Substitutions in a minibinder against a Calx-beta domain-containing protein

The target is a Calx-beta domain-containing protein from a Gemmatimonadaceae bacterium.

Target sequence: MEISATQLAAGSQMYSVTYSVTATGEADVTSVEYTDASGDAISLSDVSLPWELTFIASGGATVALTAEGTVDGKLLIEYTASDSAGSNRSSNRSCTR

Starting binder: SISVREFFDRAVRLLRELLERGGISEDLRRDIRLLLSWAEYIIKQGQYRRSYARVILKFLRDAASDEDRPIVERYTRELAEEWNS

The two are predicted to dock like this:
Amino acid sequence: MEISATQLAAGSQMYSVTYSVTATGEADVTSVEYTDASGDAISLSDVSLPWELTFIASGGATVALTAEGTVDGKLLIEYTASDSAGSNRSSNRSCTR
Amino acid sequence: SISVREFFDRAVRLLRELLERGGISEDLRRDIRLLLSWAEYIIKQGQYRRSYARVILKFLRDAASDEDRPIVERYTRELAEEWNS
Repeated sequence: MEISATQLAAGSQMYSVTYSVTATGEADVTSVEYTDASGDAISLSDVSLPWELTFIASGGATVALTAEGTVDGKLLIEYTASDSAGSNRSSNRSCTR
Repeated sequence: SISVREFFDRAVRLLRELLERGGISEDLRRDIRLLLSWAEYIIKQGQYRRSYARVILKFLRDAASDEDRPIVERYTRELAEEWNS
């Protein structure tokens, strides 16, 4: 499952972005792909949950998160982004077995 | 030149000093707190990458208003020179 690529608002210079992958049950997450602080696509294999990554991104940057695997329960992927003034933006996706 | 690990150790100290003693604007202080939190996170997770060091330096130079810029440059000059050497 994936969160579609999203461009952060250009009005703020800096965002704190947190990606997370969590499960309520048994999960086998075979891959996580994400866009990092430099705008690079990073791929991780066989990820232990809970998984979280926090980084700083500039206004106008693209955030993207994909997780692949199986779950006996609920698998949730999410990003949150907040600027230094406390304004927040988030998106998530879930799948259930 | 210095390693990525040494860069992050020094960047954390630099960011703390800038917050404590820099005399910078509150807008920049809020940005520095985000950068500091991220630098500490990188150290904790061991996710050292040369591109992340460049991101730290870019944000410090770009985030400062005209008023804050001389202060930020004074605090960052040595680290930036050693990183780029």

All structures and binding changes described here are computed predictions, not measurements.

1. Tyr52Met/Asp62Ser is expected to hurt binding relative to the starting design, our initial reference. Binder Tyr52 hydrogen-bonds to target Asp36 and rests against Ala37, while binder Asp62 has no stable partner. Methionine lacks the hydroxyl for that bond, a plausible cause, though the mutant cannot be placed reliably on the target.

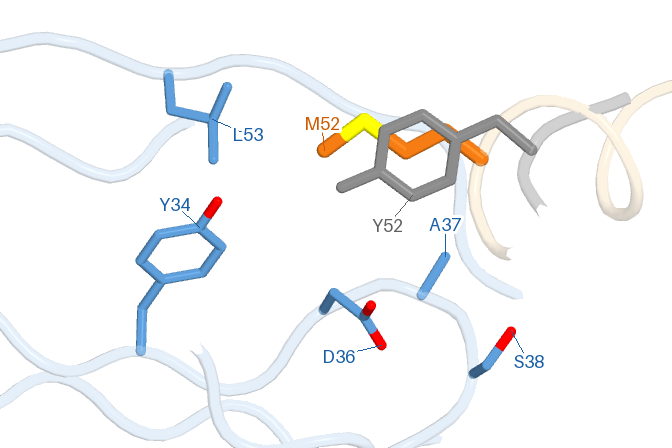
Tyr52Met near target Asp36, Ala37 and Ser38, with the old side chain gray, the new one orange and target residues blue. Here and below, any dashes link polar atoms that lie close in one sampled model; a bond that most other predictions lack is treated as absent in the text.

2. Tyr52Met/Ala63Leu should also hurt binding. Ala63, in the binder's third helix, only grazes target Gln13 and Met14 in the reference. The mutant's placement is again uncertain, and the shared loss of Tyr52 is the natural suspect.

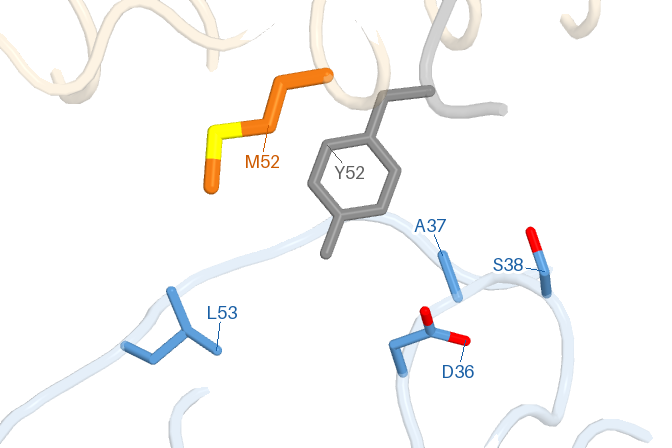
Tyr52Met beside target Asp36, Ala37, Ser38 and Leu53.

3. Lys58Arg/Phe59Leu is expected to help greatly and becomes the reference. In the third helix, Phe59 lay against target Met14, Ile56, Ala57 and Ser58; leucine keeps just Ile56 and Ser58. Arg58 brushes target Ser58, where lysine had no lasting contact. A smaller hydrophobic side chain may seat the helix better, but either substitution could be responsible.

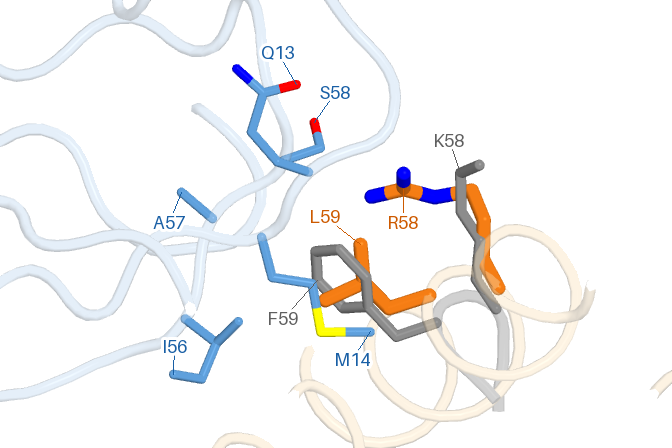
Phe59Leu and Lys58Arg with target Met14, Ile56, Ala57 and Ser58.

4. Tyr41Trp/Arg49Glu is predicted to hurt badly. Tyr41, in the binder's second helix, leans on target Thr54 and hydrogen-bonds to its backbone, while the loop residue Arg49 forms a salt bridge with target Asp36. No trustworthy complex emerges, but glutamate would be expected to repel that aspartate, and tryptophan changes both ring size and bonding geometry.

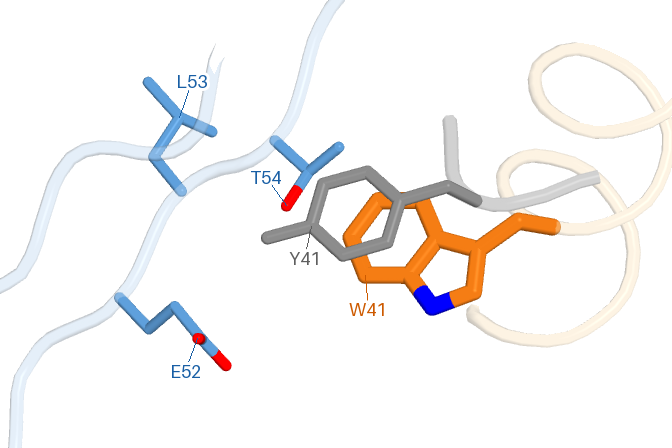
Tyr41Trp next to target Glu52, Leu53 and Thr54.

5. With Trp38Leu/Tyr41Thr, the model expects binding to suffer heavily. Trp38, also in the second helix, covers target Ala37, Phe55 and Ile56 and, like Tyr41, bonds to the Thr54 backbone. The mutant's binding position is unresolved; the shorter side chains probably cannot fill the space the aromatic rings occupied.

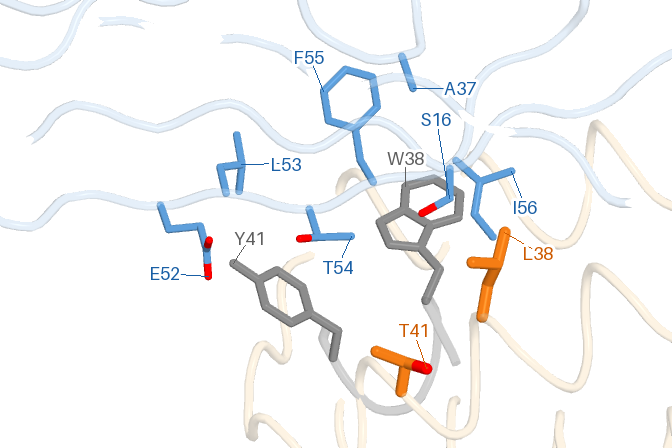
Trp38Leu and Tyr41Thr with target Ala37, Thr54, Phe55 and Ile56.

6. Arg30Gln/Arg58Met is expected to hurt a great deal. Arg30, in the second helix, packs against target Ser84, whereas glutamine only skims Ser84 and Ala85. Met58 loses the light touch on target Ser58, and binder Tyr52 stops packing against Asp36. Removing positive charge may also matter against this acidic target.

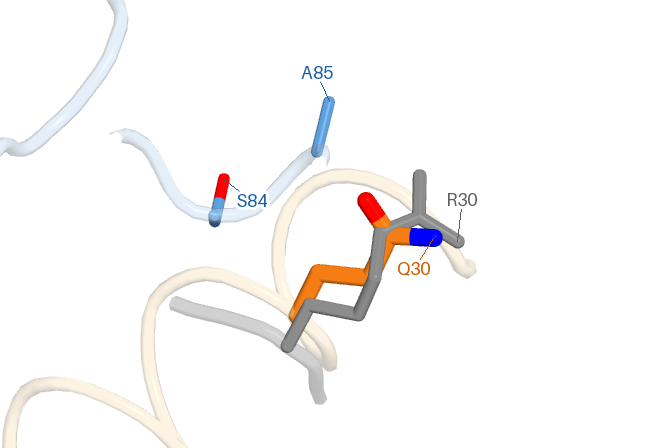
Arg30Gln near target Ser84 and Ala85.

7. Arg49Lys/Asp62Glu should help binding, and both substitutions enter the reference. Lysine preserves the salt bridge to target Asp36, position 62 still has no steady partner, and binder Trp38 loses its bond to the Thr54 backbone. These contacts do not explain the gain.

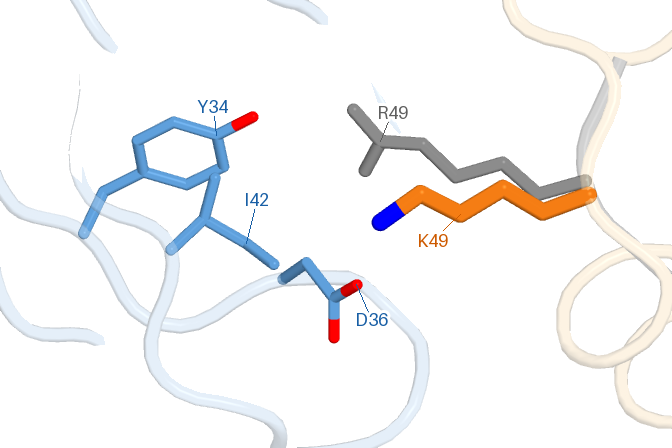
Arg49Lys with target Tyr34, Asp36 and Ile42.

8. Arg30Asn/Tyr52Val is expected to hurt severely and yields no dependable binding position. Asparagine is probably too short to reproduce the packing of Arg30 on target Ser84. Valine has neither the ring nor the hydroxyl that Tyr52 presents to target Asp36 and Ala37.

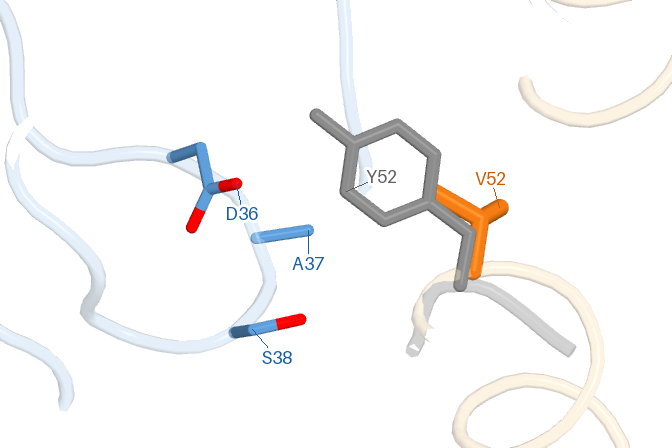
Tyr52Val, overlaid on the earlier design's pose, near target Asp36, Ala37 and Ser38.

9. Arg30Gln/Ser51Gln is predicted to hurt markedly. Gln30 again makes only glancing contact with target Ser84 and Ala85. Ser51, in the third helix, hydrogen-bonds to target Ser38, which the longer glutamine merely brushes. The binder's Tyr41 bond to Thr54 and Lys49 bridge to Asp36 also vanish, suggesting a wider shift of the interface.

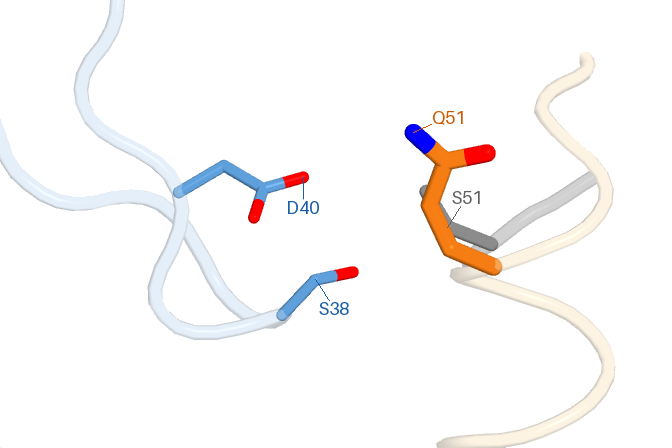
Ser51Gln beside target Ser38 and Asp40.

10. Gln47Leu/Glu67Ser is expected to help, so it takes over as the reference. Binder loop position 47 grazes target Leu53 both before and after, and position 67, in the fourth helix, has no stable contact either way. A hydrophobic neighbor for Leu53 or less negative charge might contribute, but the contacts leave the cause open.

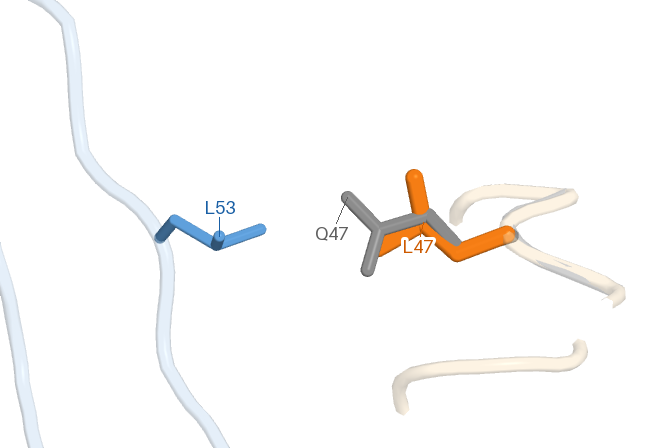
Gln47Leu next to target Leu53.

11. Tyr41Gln/Tyr75Arg should hurt binding. Glutamine gives up the tyrosine's packing and backbone bond at target Thr54, keeping only faint contact with Leu53 and Thr54. Position 75, in the fourth helix, engages the target in neither form. Binder Arg30 and Leu34 also come away from target Ser84.

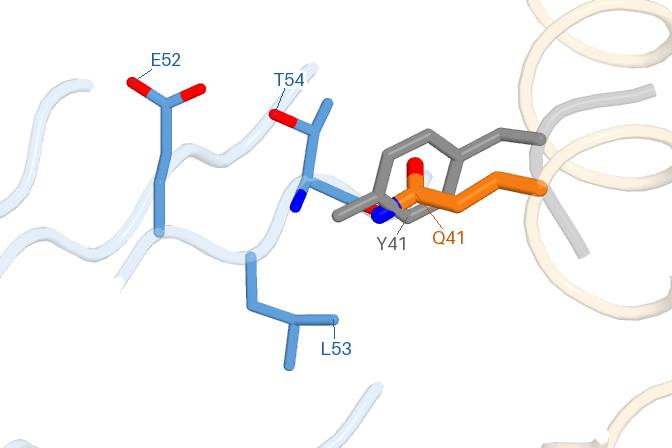
Tyr41Gln with target Glu52, Leu53 and Thr54.

12. For Trp38Phe/Arg58Gln, the prediction is that binding is hurt considerably. Phenylalanine keeps target Phe55 and Ile56 but no longer reaches Ala37, which binder Val55 now contacts, and Gln58 drops away from target Ser58. Binder Leu35 loses target Ile56, and Tyr52 loses its hold on Asp36. The larger tryptophan ring may help keep these neighbors in place.

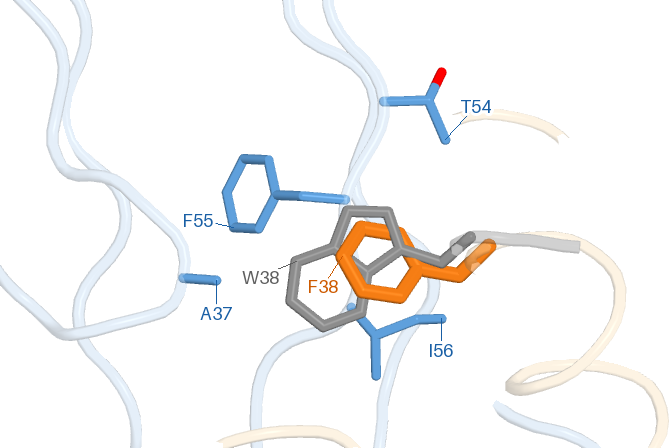
Trp38Phe against target Ala37, Thr54, Phe55 and Ile56.

13. Tyr41Ile/Ala63Gly is expected to hurt sharply. Isoleucine still packs on target Thr54, but its side chain cannot bond to the backbone. Glycine loses the slight contact with target Met14 and may loosen the third helix. Binder Asp31 also loses its hydrogen bond to target Ser84, and Leu59 its packing on Ile56.

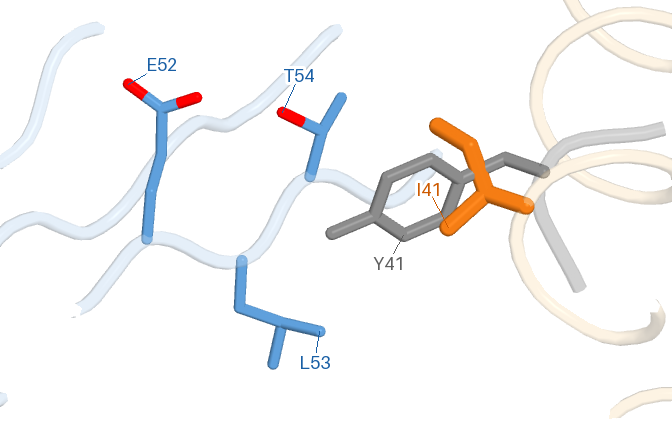
Tyr41Ile near target Glu52, Leu53 and Thr54.

14. Leu34Phe/Lys49Gln is predicted to hurt substantially. In the current reference, Leu34 of the second helix sits against target Met14 and Ser84, and Lys49 bridges to both Asp36 and Asp40. Phenylalanine may crowd its site and neutral glutamine cannot form salt bridges, though the mutant's position is too uncertain to check either idea.

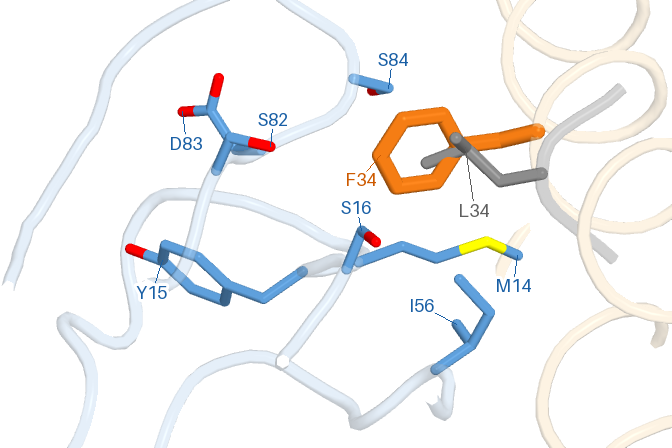
Leu34Phe with target Met14, Ser16, Ile56 and Ser84.

15. Asp31Arg/Tyr41Phe is expected to hurt. Arg31, in the second helix, stays on target Met14 but trades the hydrogen bond to Ser84 for one to the Ser12 backbone, and binder Arg30 also leaves Ser84. Phe41 packs on target Leu53 instead of Thr54 and makes no backbone bond, hinting that the tyrosine hydroxyl helps position the ring.

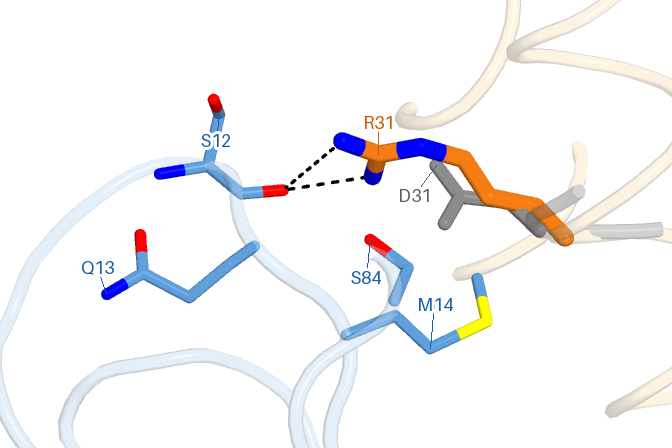
Asp31Arg near target Ser12, Gln13, Met14 and Ser84.

16. Lys49Arg/Arg58Lys, which restores the starting residues at both sites, should hurt binding. Arg49 keeps target Asp36 and adds a hydrogen bond to target Tyr34, but misses Asp40. Lys58 grazes target Ser58 just as arginine does. Binder Val55 gains contact with target Ala37, while Ser51 loses its bond to target Ser38. The lost polar contacts may outweigh the additions.

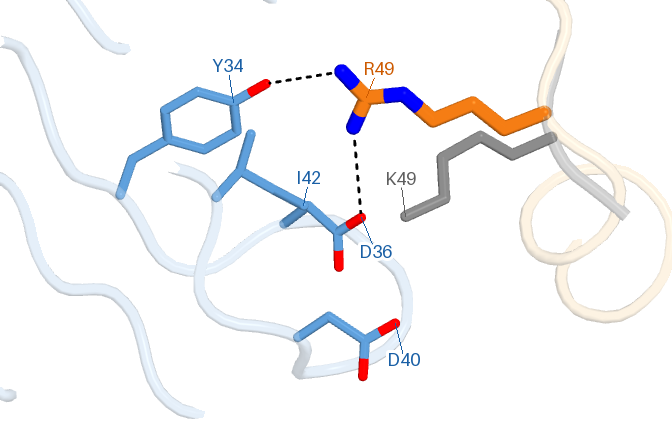
Lys49Arg with target Tyr34, Asp36, Asp40 and Ile42.

The best design overall is mutant 10, carrying Gln47Leu/Arg49Lys/Lys58Arg/Phe59Leu/Asp62Glu/Glu67Ser. It is predicted to bind far better than the starting design, and its interface is modelled with confidence.

Final binder: SISVREFFDRAVRLLRELLERGGISEDLRRDIRLLLSWAEYIIKQGLYKRSYARVILRLLREAASDSDRPIVERYTRELAEEWNS

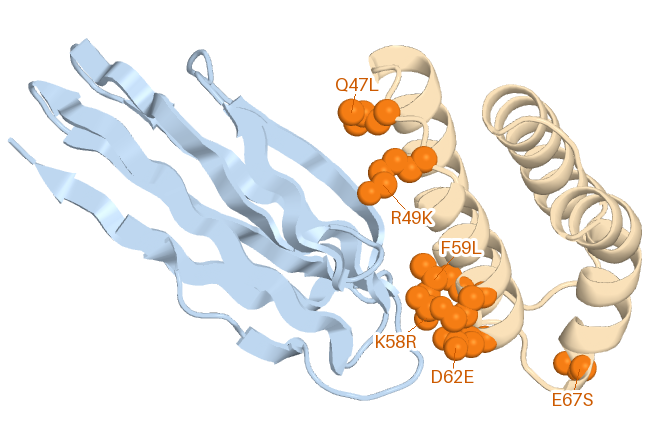
The final complex, with the target pale blue, the binder pale orange and side chains that differ from the start as orange spheres.

Since substitutions always came in pairs, preferences at single positions are inferences. The predictions favor hydrophobic cover over the target's strands: binder Leu34 and Leu35 on Met14, Leu35 and Leu59 on Ile56, and the broad ring of Trp38 across Ala37, Phe55 and Ile56.

Around this patch, they favor polar groups of the right length and charge. Binder Tyr41 and Tyr52 combine ring packing with hydrogen bonds to the target's Thr54 backbone and Asp36, respectively. Binder position 49 appears to need a positive charge, preferably lysine, for target Asp36 and Asp40. The small Ser51 suits target Ser38, which binder Val55 also touches, and Arg30 and Asp31 hold target Ser84. Arginine is favored at binder position 58 despite its slight contact.

The predictions argue against replacing either interface tyrosine, shrinking Trp38, shortening Arg30, or putting a neutral or acidic residue at binder position 49. With less evidence, they also disfavor extra bulk at binder positions 34 and 51.